A binder for this site on a putative nickel-responsive regulator faces a mixed chemical problem. The surface is mostly helical, with nonpolar side chains lying among acids, bases and amides. Covering the greasy parts means taking water away from their polar neighbours, which then need new partners.

The target sequence is: MSNLVRVSLSLEHKLLDDLSSLVAGHGYENRSEYIRDLIRSQMTKQRWQSGGEVVGTLTLIYNHHQRGLTERLVEIQHDCQEQILASTHVHLSHQICAEMIMLRGQGAGIQKLANALQQLKGVYHAELAICSPGDEFLGA

The starting binder is a nanobody: QVQLVESGGGLVQAEGSLRLSCLVSGDFLENSFAGWYRQAPGKQREFVARILVDGYTRYADSVRGRFTISKDNSKKTLYLQMGSLQPEDTAVYYCRLISRDDYWGQGTQVTVSS

The predicted pose of the binder on its target:
Amino acid sequence: MSNLVRVSLSLEHKLLDDLSSLVAGHGYENRSEYIRDLIRSQMTKQRWQSGGEVVGTLTLIYNHHQRGLTERLVEIQHDCQEQILASTHVHLSHQICAEMIMLRGQGAGIQKLANALQQLKGVYHAELAICSPGDEFLGA
Amino acid sequence: QVQLVESGGGLVQAEGSLRLSCLVSGDFLENSFAGWYRQAPGKQREFVARILVDGYTRYADSVRGRFTISKDNSKKTLYLQMGSLQPEDTAVYYCRLISRDDYWGQGTQVTVSS
């Protein structure tokens, strides 16, 4: 508990301002406390995502004018249609679309899908939220 | 830079089997969507099989039950096991990788004789 290690971080000016705003906005007293909780939260997510079958909601934000992107997204969604429980598509602006996809699958696998979609050119964000615990809810 | 090298094509008799391989540079195979396509003479390139990053697979109806896609991330290789081959399967087979961009191999010829 008292075995803390000091580290130094280099951050861009705007990113440091953003961190300070997050610390204050979330009610933390200092940056170290916030960062420790952020790390613990990510480690907990990794443990849950490596468990059995889960339900997750994947949110994609992307530029639908990016050449080839919409076609690739349709292909990938068609390929995983057996995992898709529901989806909705929204135009946020002339150029930006959001798509929300509820998926069933292995937690680590769904996380890999989200990460791979984030890497596609024109995808601004791919966020995965795990919606339910354990197999007892997904046993149907 | 992503590099894709197909191998394993050739001439085979009807009802025979072949296994195609696609060697993928770096760690791109593990974190990308990957698949096989084919193009017969005078026809458009068509989908054969894809494997998602989570291991889920999809096949064209014409090859379902006869072909199996798989990958080995440690060997950085995508495979297509082709069984019960028919003359209609004659084509150039292409490896495809969807990562940041869309990447294609140069193709390997598969010829099925009766």

All structures and outcomes here come from computational assessment of the interface, not from experiment. Residues are numbered sequentially along each chain, without an antibody numbering scheme, and CDR1, CDR2 and CDR3 are the nanobody's binding loops. Each variant is built from, and compared with, the best design so far, called the reference.

## Variant 1: L52Q and I98V

Binder L52 in CDR2 rests against target D79 and C80, while I98 in CDR3 meets target R72. Together, L52Q and I98V are predicted to be tolerated, with about the same affinity, and the reference stays. Q52 gives up target C80 but hydrogen-bonds to the backbone of target I76, while the shorter V98 only grazes target R72 and L120. The new bond may offset the lost packing.

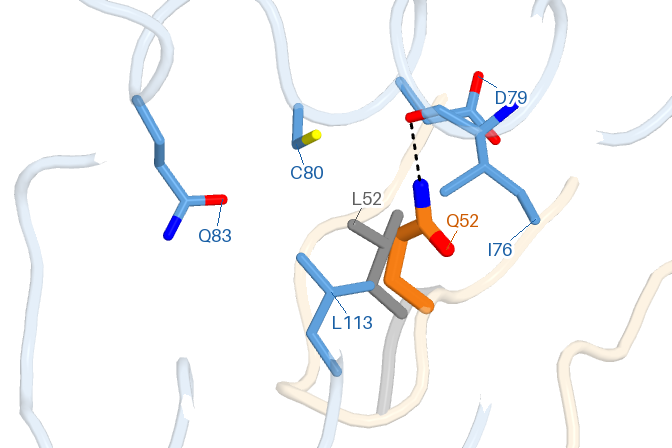
L52Q near target I76, D79 and C80, with the old side chain gray, the new one orange and target residues blue. The close-ups each come from a single predicted structure, whose polar contacts are dashed; some don't hold up in repeat predictions, and the text doesn't count them.

## Variant 2: F33H, L52M and R58V

Binder F33 in CDR1 covers target I76, L113, A116 and L117. In CDR2, L52 touches target D79 and C80, and R58 hydrogen-bonds to target H78 and forms a salt bridge with D79. With F33H, L52M and R58V, predicted affinity is lower. The binder cannot be placed reliably, so its new contacts are unknown. A polar ring on a nonpolar patch and a lost charge pair are both plausible costs.

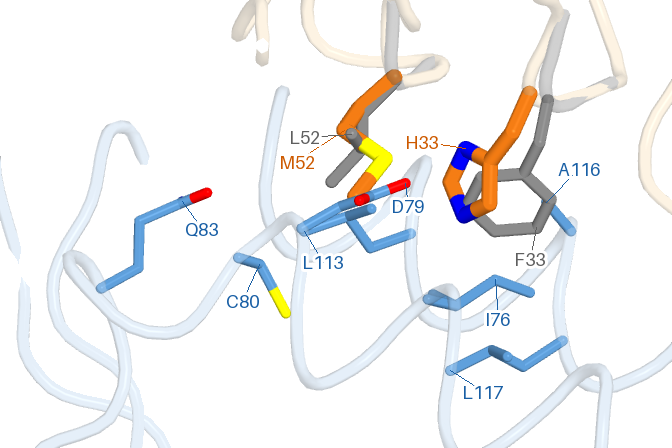
F33H and L52M laid onto the earlier pose, near target I76, C80, L113 and A116.

## Variant 3: G55D and R96H

G55D adds an acid at a CDR2 position with no lasting target contact, and R96H replaces a CDR3 arginine paired with target E75. This variant is predicted to bind much more tightly and becomes the reference.

The D55 backbone hydrogen-bonds to target Q83, while H96 has no steady partner. Binder E30 gains a salt bridge to target K112, N31 reaches target N115, and L52 moves from target D79 and C80 toward K112, though F33 loses target L117. This resettling may explain the gain, but neither edit can be credited alone.

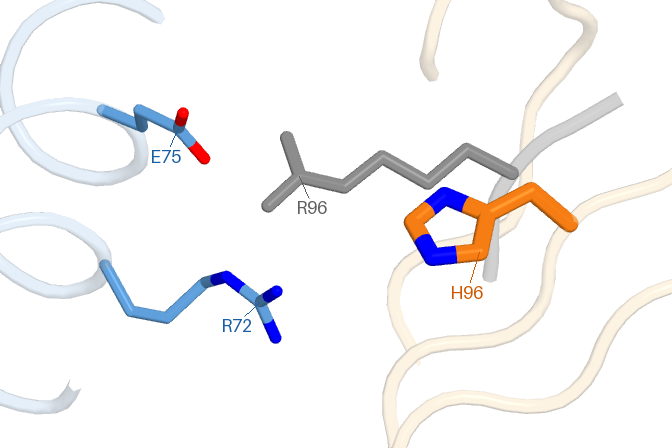
R96H beside target R72 and E75.

## Variant 4: S99G and R100S

In CDR3, S99 hydrogen-bonds to target Q119, and R100 brushes target Q119, L120 and K121. Trimming both with S99G and R100S is predicted to be severely damaging. No dependable binding geometry emerges. Losing the hydroxyl at 99 or loosening the loop with glycine could be responsible, as could shortening the arginine.

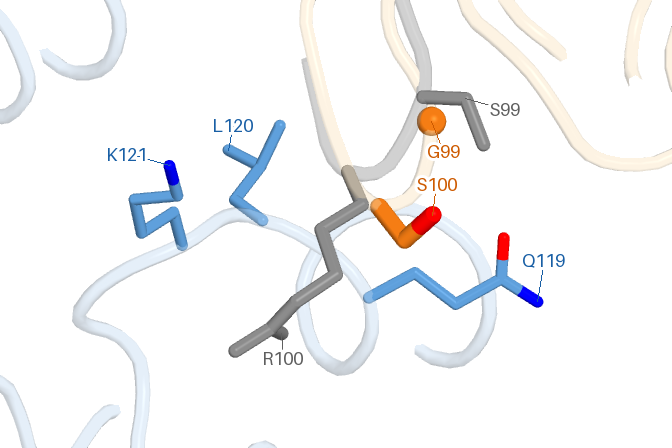
S99G and R100S near target Q119, L120 and K121.

## Variant 5: N31D

N31D turns a CDR1 amide that lies against target N115 into an acid of similar shape. Predicted affinity falls sharply, and the binder's placement becomes uncertain. In this reference the added charge may cost more to bury than it earns, but there are no reliable contacts to confirm that.

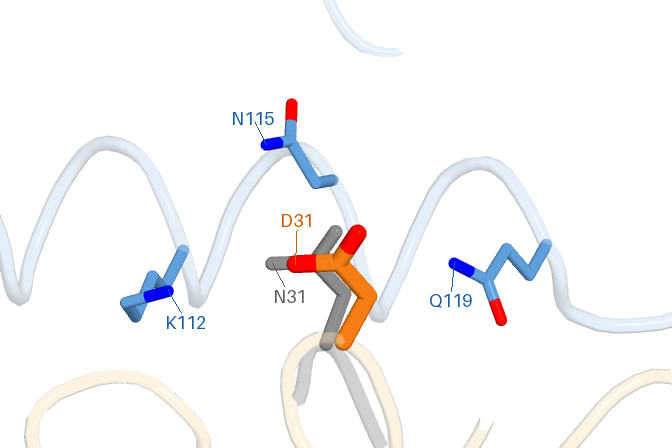
N31D laid onto the earlier pose, beside target K112, N115 and Q119.

## Variant 6: Y56D and S99V

Binder Y56 in CDR2 lies across target C80, Q83 and G109, and S99 bonds to target Q119. The variant carrying Y56D and S99V is predicted to bind far more weakly. Its structure is too uncertain to read. One edit swaps a broad ring for a small acid and the other removes a hydroxyl, so either could matter.

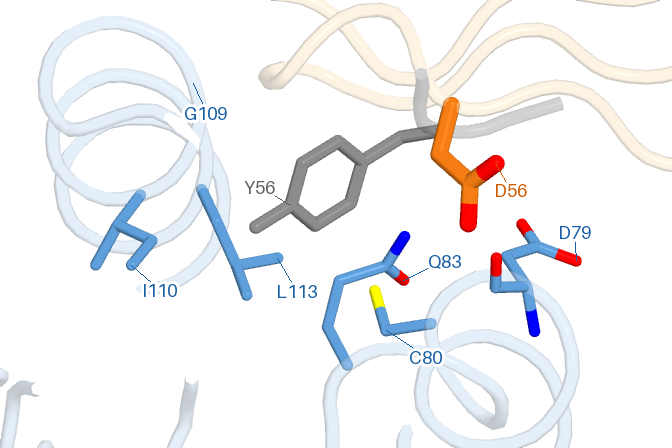
Y56D laid onto the earlier pose, among target C80, Q83, G109 and L113.

## Variant 7: L52M

Binder L52 now sits against target K112 and L113, and L52M makes it longer and unbranched. Although conservative on paper, the edit is predicted to be highly damaging, and the complex has no well-defined arrangement. Since both residues are nonpolar, leucine's shape or lower flexibility probably matters in this reference.

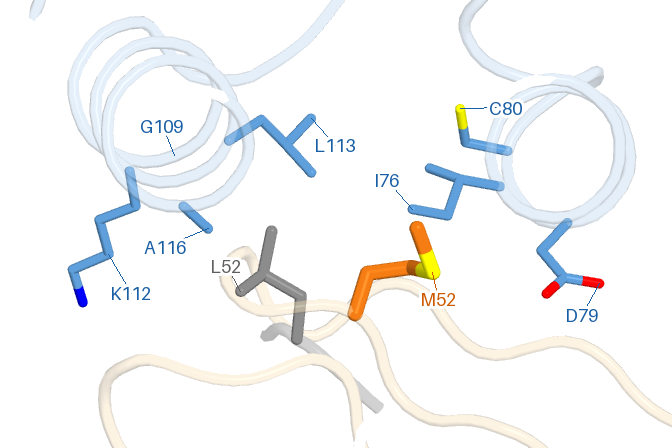
L52M near target K112, L113 and A116.

## Variant 8: F33L, L52N and R58I

Here F33 contacts target I76, L113 and A116, L52 contacts target K112 and L113, and R58 lies along target H78 while pairing with D79. F33L, L52N and R58I together give a much lower predicted affinity. The modelled position is unreliable, leaving the smaller side chain at 33, the polarity at 52 and the missing charge at 58 all under suspicion.

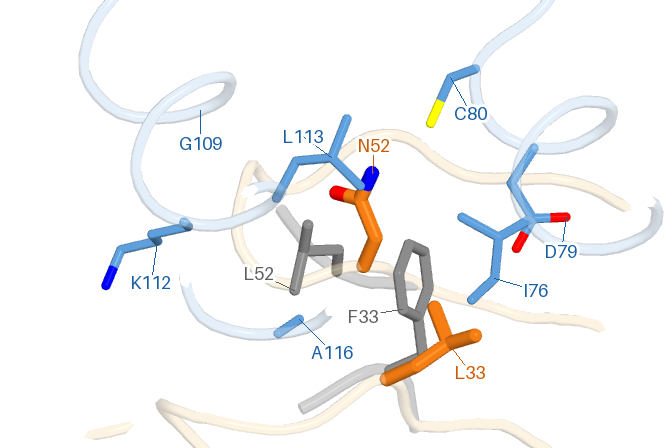
F33L and L52N laid onto the earlier pose, near target I76, K112, L113 and A116.

## Variant 9: Y56M

Y56M replaces the ring that covers target C80, Q83 and G109 with a flexible nonpolar chain. Binding is predicted to be far weaker, and no trustworthy contacts can be assigned. The result suggests that greasiness alone is insufficient here, and that a flat, rigid side chain fits better.

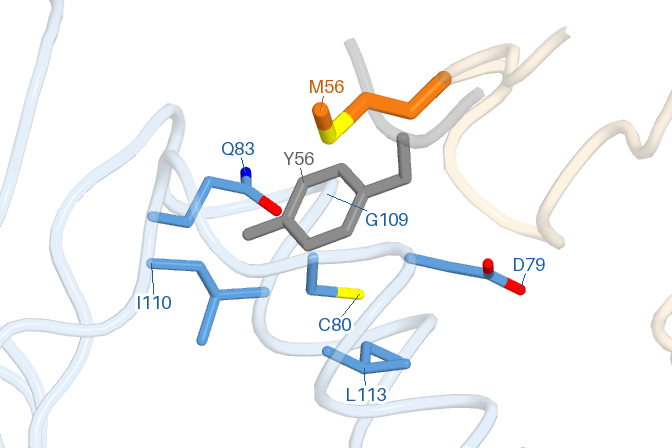
Y56M among target C80, Q83, G109 and I110.

## Variant 10: D55L and Y56G

Binder D55 holds target Q83 through its backbone, next to the Y56 ring on target C80, Q83 and G109. D55L and Y56G shift the bulk one position along the loop. The pair is predicted to be damaging.

L55 keeps the backbone bond and touches target Q83, G109, I110 and L113, but G56 makes no stable contact, and binder L52 slips from target K112 and L113 to D79. Leucine seems to be an incomplete substitute for the neighbouring ring.

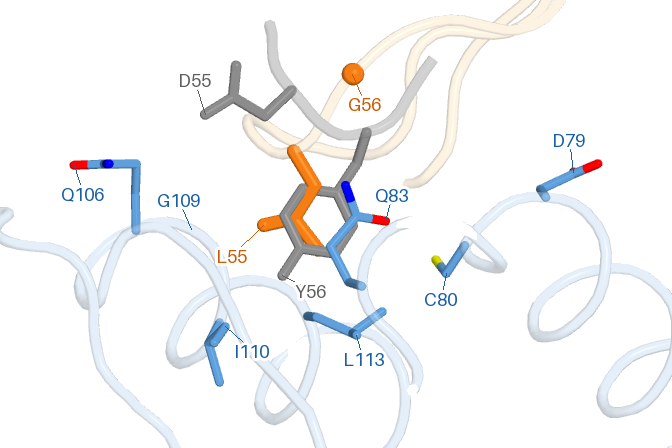
D55L and Y56G near target Q83, G109, I110 and L113.

## Variant 11: R58H

R58H puts a shorter, mostly neutral side chain where arginine touches target H78 and forms a salt bridge with D79. This variant is predicted to bind more weakly. H58 still meets target D79, but without the charge pair, and the binder shifts, breaking the link between its E30 and target K112. Arginine's reach and charge may help set the orientation.

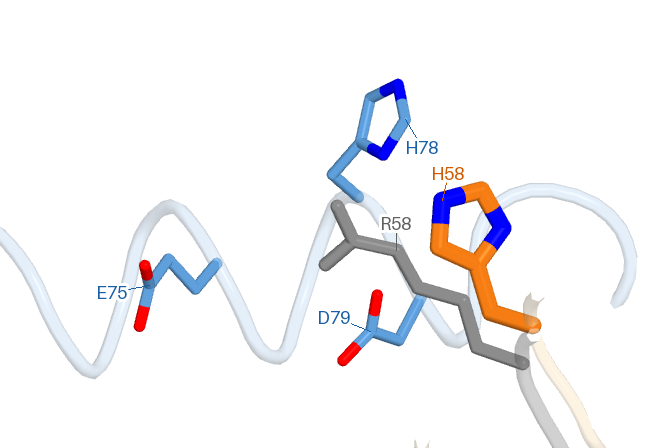
R58H beside target E75, H78 and D79.

## Variant 12: Y56F

Y56F removes only the hydroxyl from the ring lying on target C80, Q83 and G109. Predicted affinity is higher, and the edit is carried forward into a new reference.

F56 keeps those contacts and adds target I110 and L113. Elsewhere, binder S32 gains a hydrogen bond to target Q119, and L52 reaches target A116. With no hydroxyl to satisfy, the ring can probably settle further into the nonpolar patch.

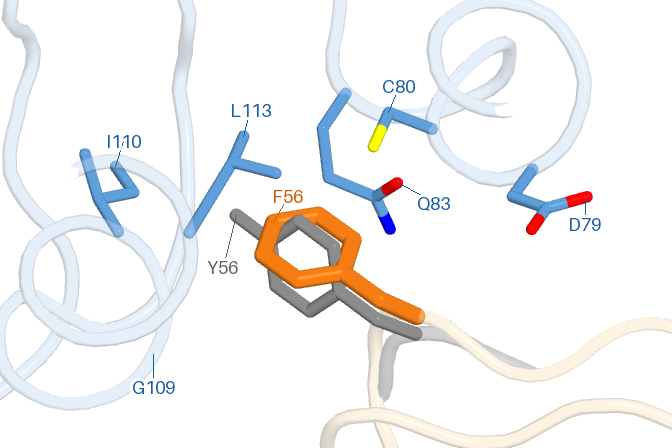
Y56F among target C80, Q83, G109, I110 and L113.

## Variant 13: L29S, N31D and H96R

In CDR1, L29 has no regular partner and N31 now bonds through its backbone to target Q119. In CDR3, H96 just skims target R72. The combination of L29S, N31D and H96R is predicted to be advantageous and becomes the reference.

D31 keeps the backbone bond, hydrogen-bonds to target N115 and takes over the salt bridge to target K112 from binder E30. The restored R96 pairs with target E75, as does binder R50, while S29 lightly touches target Q119. N31D alone is predicted to be very damaging in variant 5, so its effect appears to depend on context, perhaps the accompanying edits or F56.

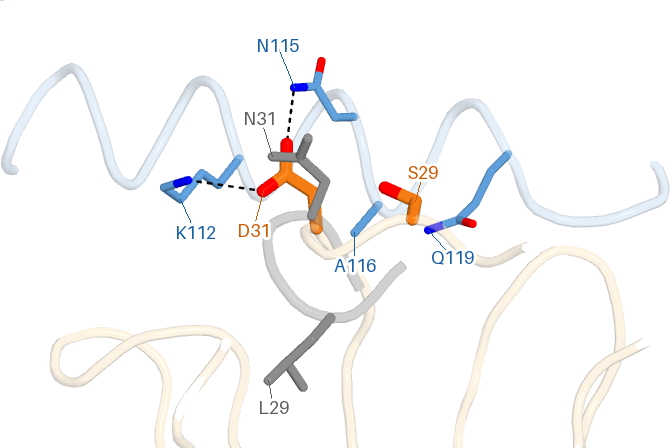
N31D and L29S near target K112, N115 and Q119.

## Variant 14: D55Q

Binder D55 still engages target Q83 only through its backbone, and D55Q makes the side chain longer and neutral. The variant is predicted to bind more tightly and takes over as the reference. Q55 retains that bond, rests against target Q106 and hydrogen-bonds to its backbone. The extra reach likely helps, as may an amide's ability to donate a hydrogen bond, which a carboxylate lacks.

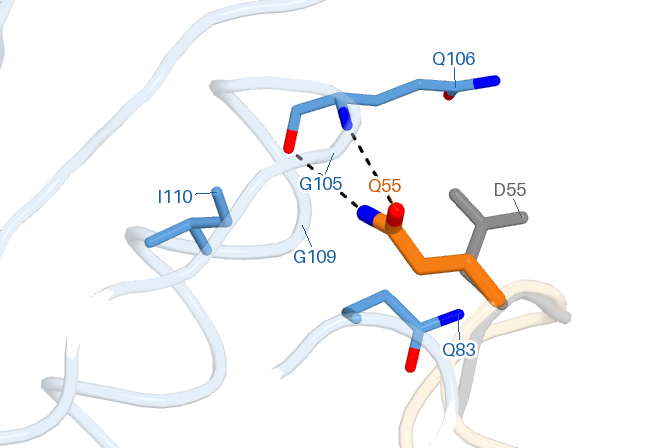
D55Q near target Q83, G105 and Q106.

## Variant 15: R58E

R58E reverses the charge of a side chain that now lies along target H78 and D79. Predicted affinity is far lower. E58 finds no lasting contact, and binder R50 loses its hydrogen bond to the backbone of target E75. Repulsion from this acidic stretch of helix is a likely contributor.

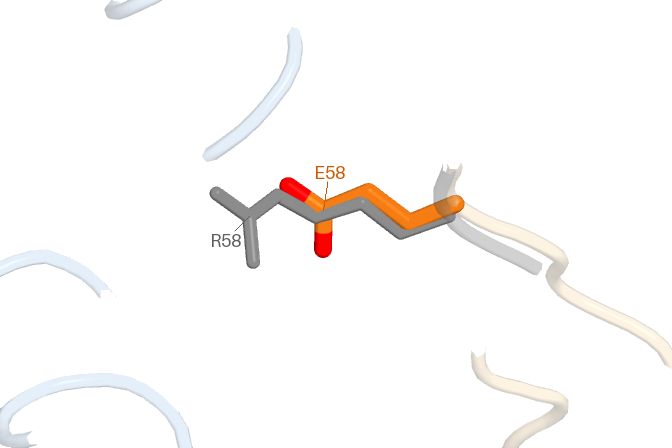
R58E, with the earlier binder laid onto the new pose and no target residues drawn.

## Variant 16: T57M and I98F

Binder T57 in CDR2 makes only glancing contact with target D79, and I98 leans on target R72. Enlarging both with T57M and I98F is predicted to be strongly damaging.

M57 remains peripheral and F98 adds contact with target I76. However, binder D31, S32 and S99 all lose their hydrogen bonds to target Q119, which bonds to binder S29 instead. The added bulk may buy local packing at the expense of this polar network.

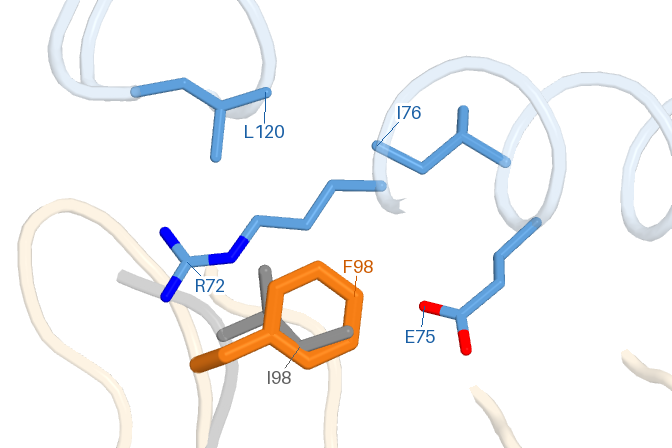
I98F near target R72, E75, I76 and L120.

## Variant 17: R96Q and D102V

R96Q and D102V neutralize CDR3 residues that respectively pair with target E75 and touch target R72. Weaker binding is predicted. V102 still meets target R72, but Q96 has no steady partner, and binder R50 loses part of its hold on target E75. The lost salt bridge may contribute, although variant 3 advances without it and the charge removed at 102 could also count.

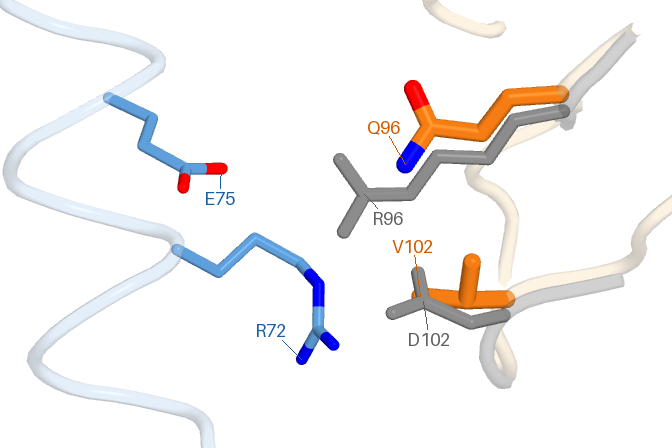
R96Q and D102V beside target R72 and E75.

## Variant 18: R58P, S99K and D101G

Binder R58 contacts target H78 and D79, S99 bonds to target Q119, and D101 in CDR3 sits just within reach of target K121. With R58P, S99K and D101G, the nanobody is predicted to bind much more weakly. Its position on the target is unresolved. Proline may distort the backbone, lysine may crowd target Q119, and glycine may loosen CDR3, but these effects cannot be separated.

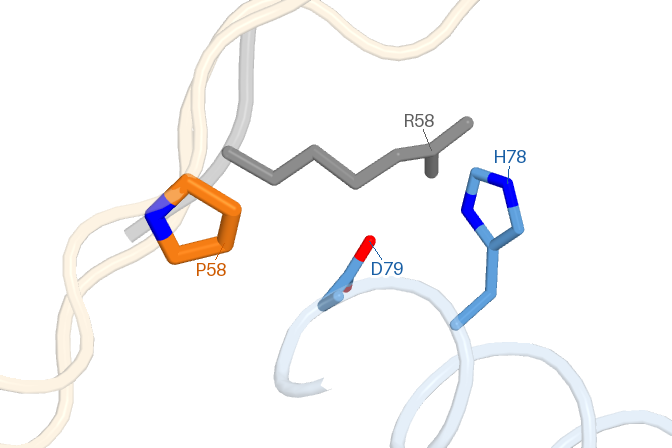
R58P beside target H78 and D79.

## What the predictions favor

The best design overall is variant 14: QVQLVESGGGLVQAEGSLRLSCLVSGDFSEDSFAGWYRQAPGKQREFVARILVDQFTRYADSVRGRFTISKDNSKKTLYLQMGSLQPEDTAVYYCRLISRDDYWGQGTQVTVSS

It differs from the start by L29S, N31D, G55Q and Y56F, with position 96 back at arginine. Its interface is modelled with confidence, and its predicted affinity is much higher than that of the starting nanobody.

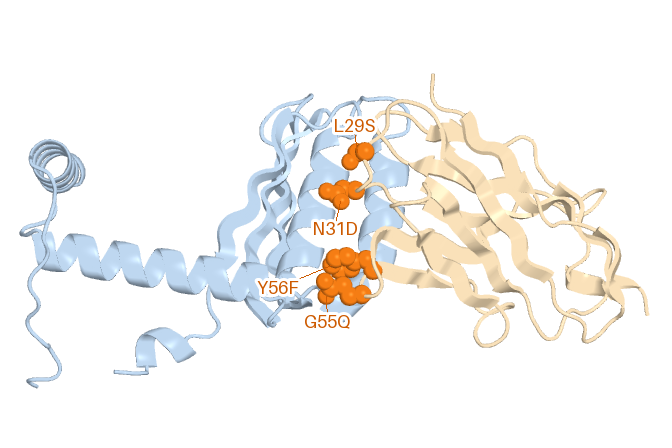
The final complex, with the target pale blue, the binder pale orange and side chains that differ from the start as orange spheres.

At the centre, the predictions favor closely fitted nonpolar side chains around target L113: binder F33 toward target I76 and A116, L52 toward target K112, and F56 toward target C80, G109 and I110. The evidence is clearest at 56, where phenylalanine outperforms tyrosine and methionine falls far behind.

Around that core, they favor complementary polar groups. Binder R50, R58 and R96 face the acidic helix bearing target E75 and D79, though only R58 is tested alone. Glutamine at binder 55 reaches the backbone of target Q106, and the binder's D31 backbone, S32 and S99 hydrogen-bond to target Q119. An acid at binder 31 can pair with target K112, but is favored only in combination with other edits.

The predictions argue against removing the ring at binder 56, putting methionine at 52, shortening arginine 58 or reversing its charge, and making sets of edits that disturb the hydrogen bonds around target Q119.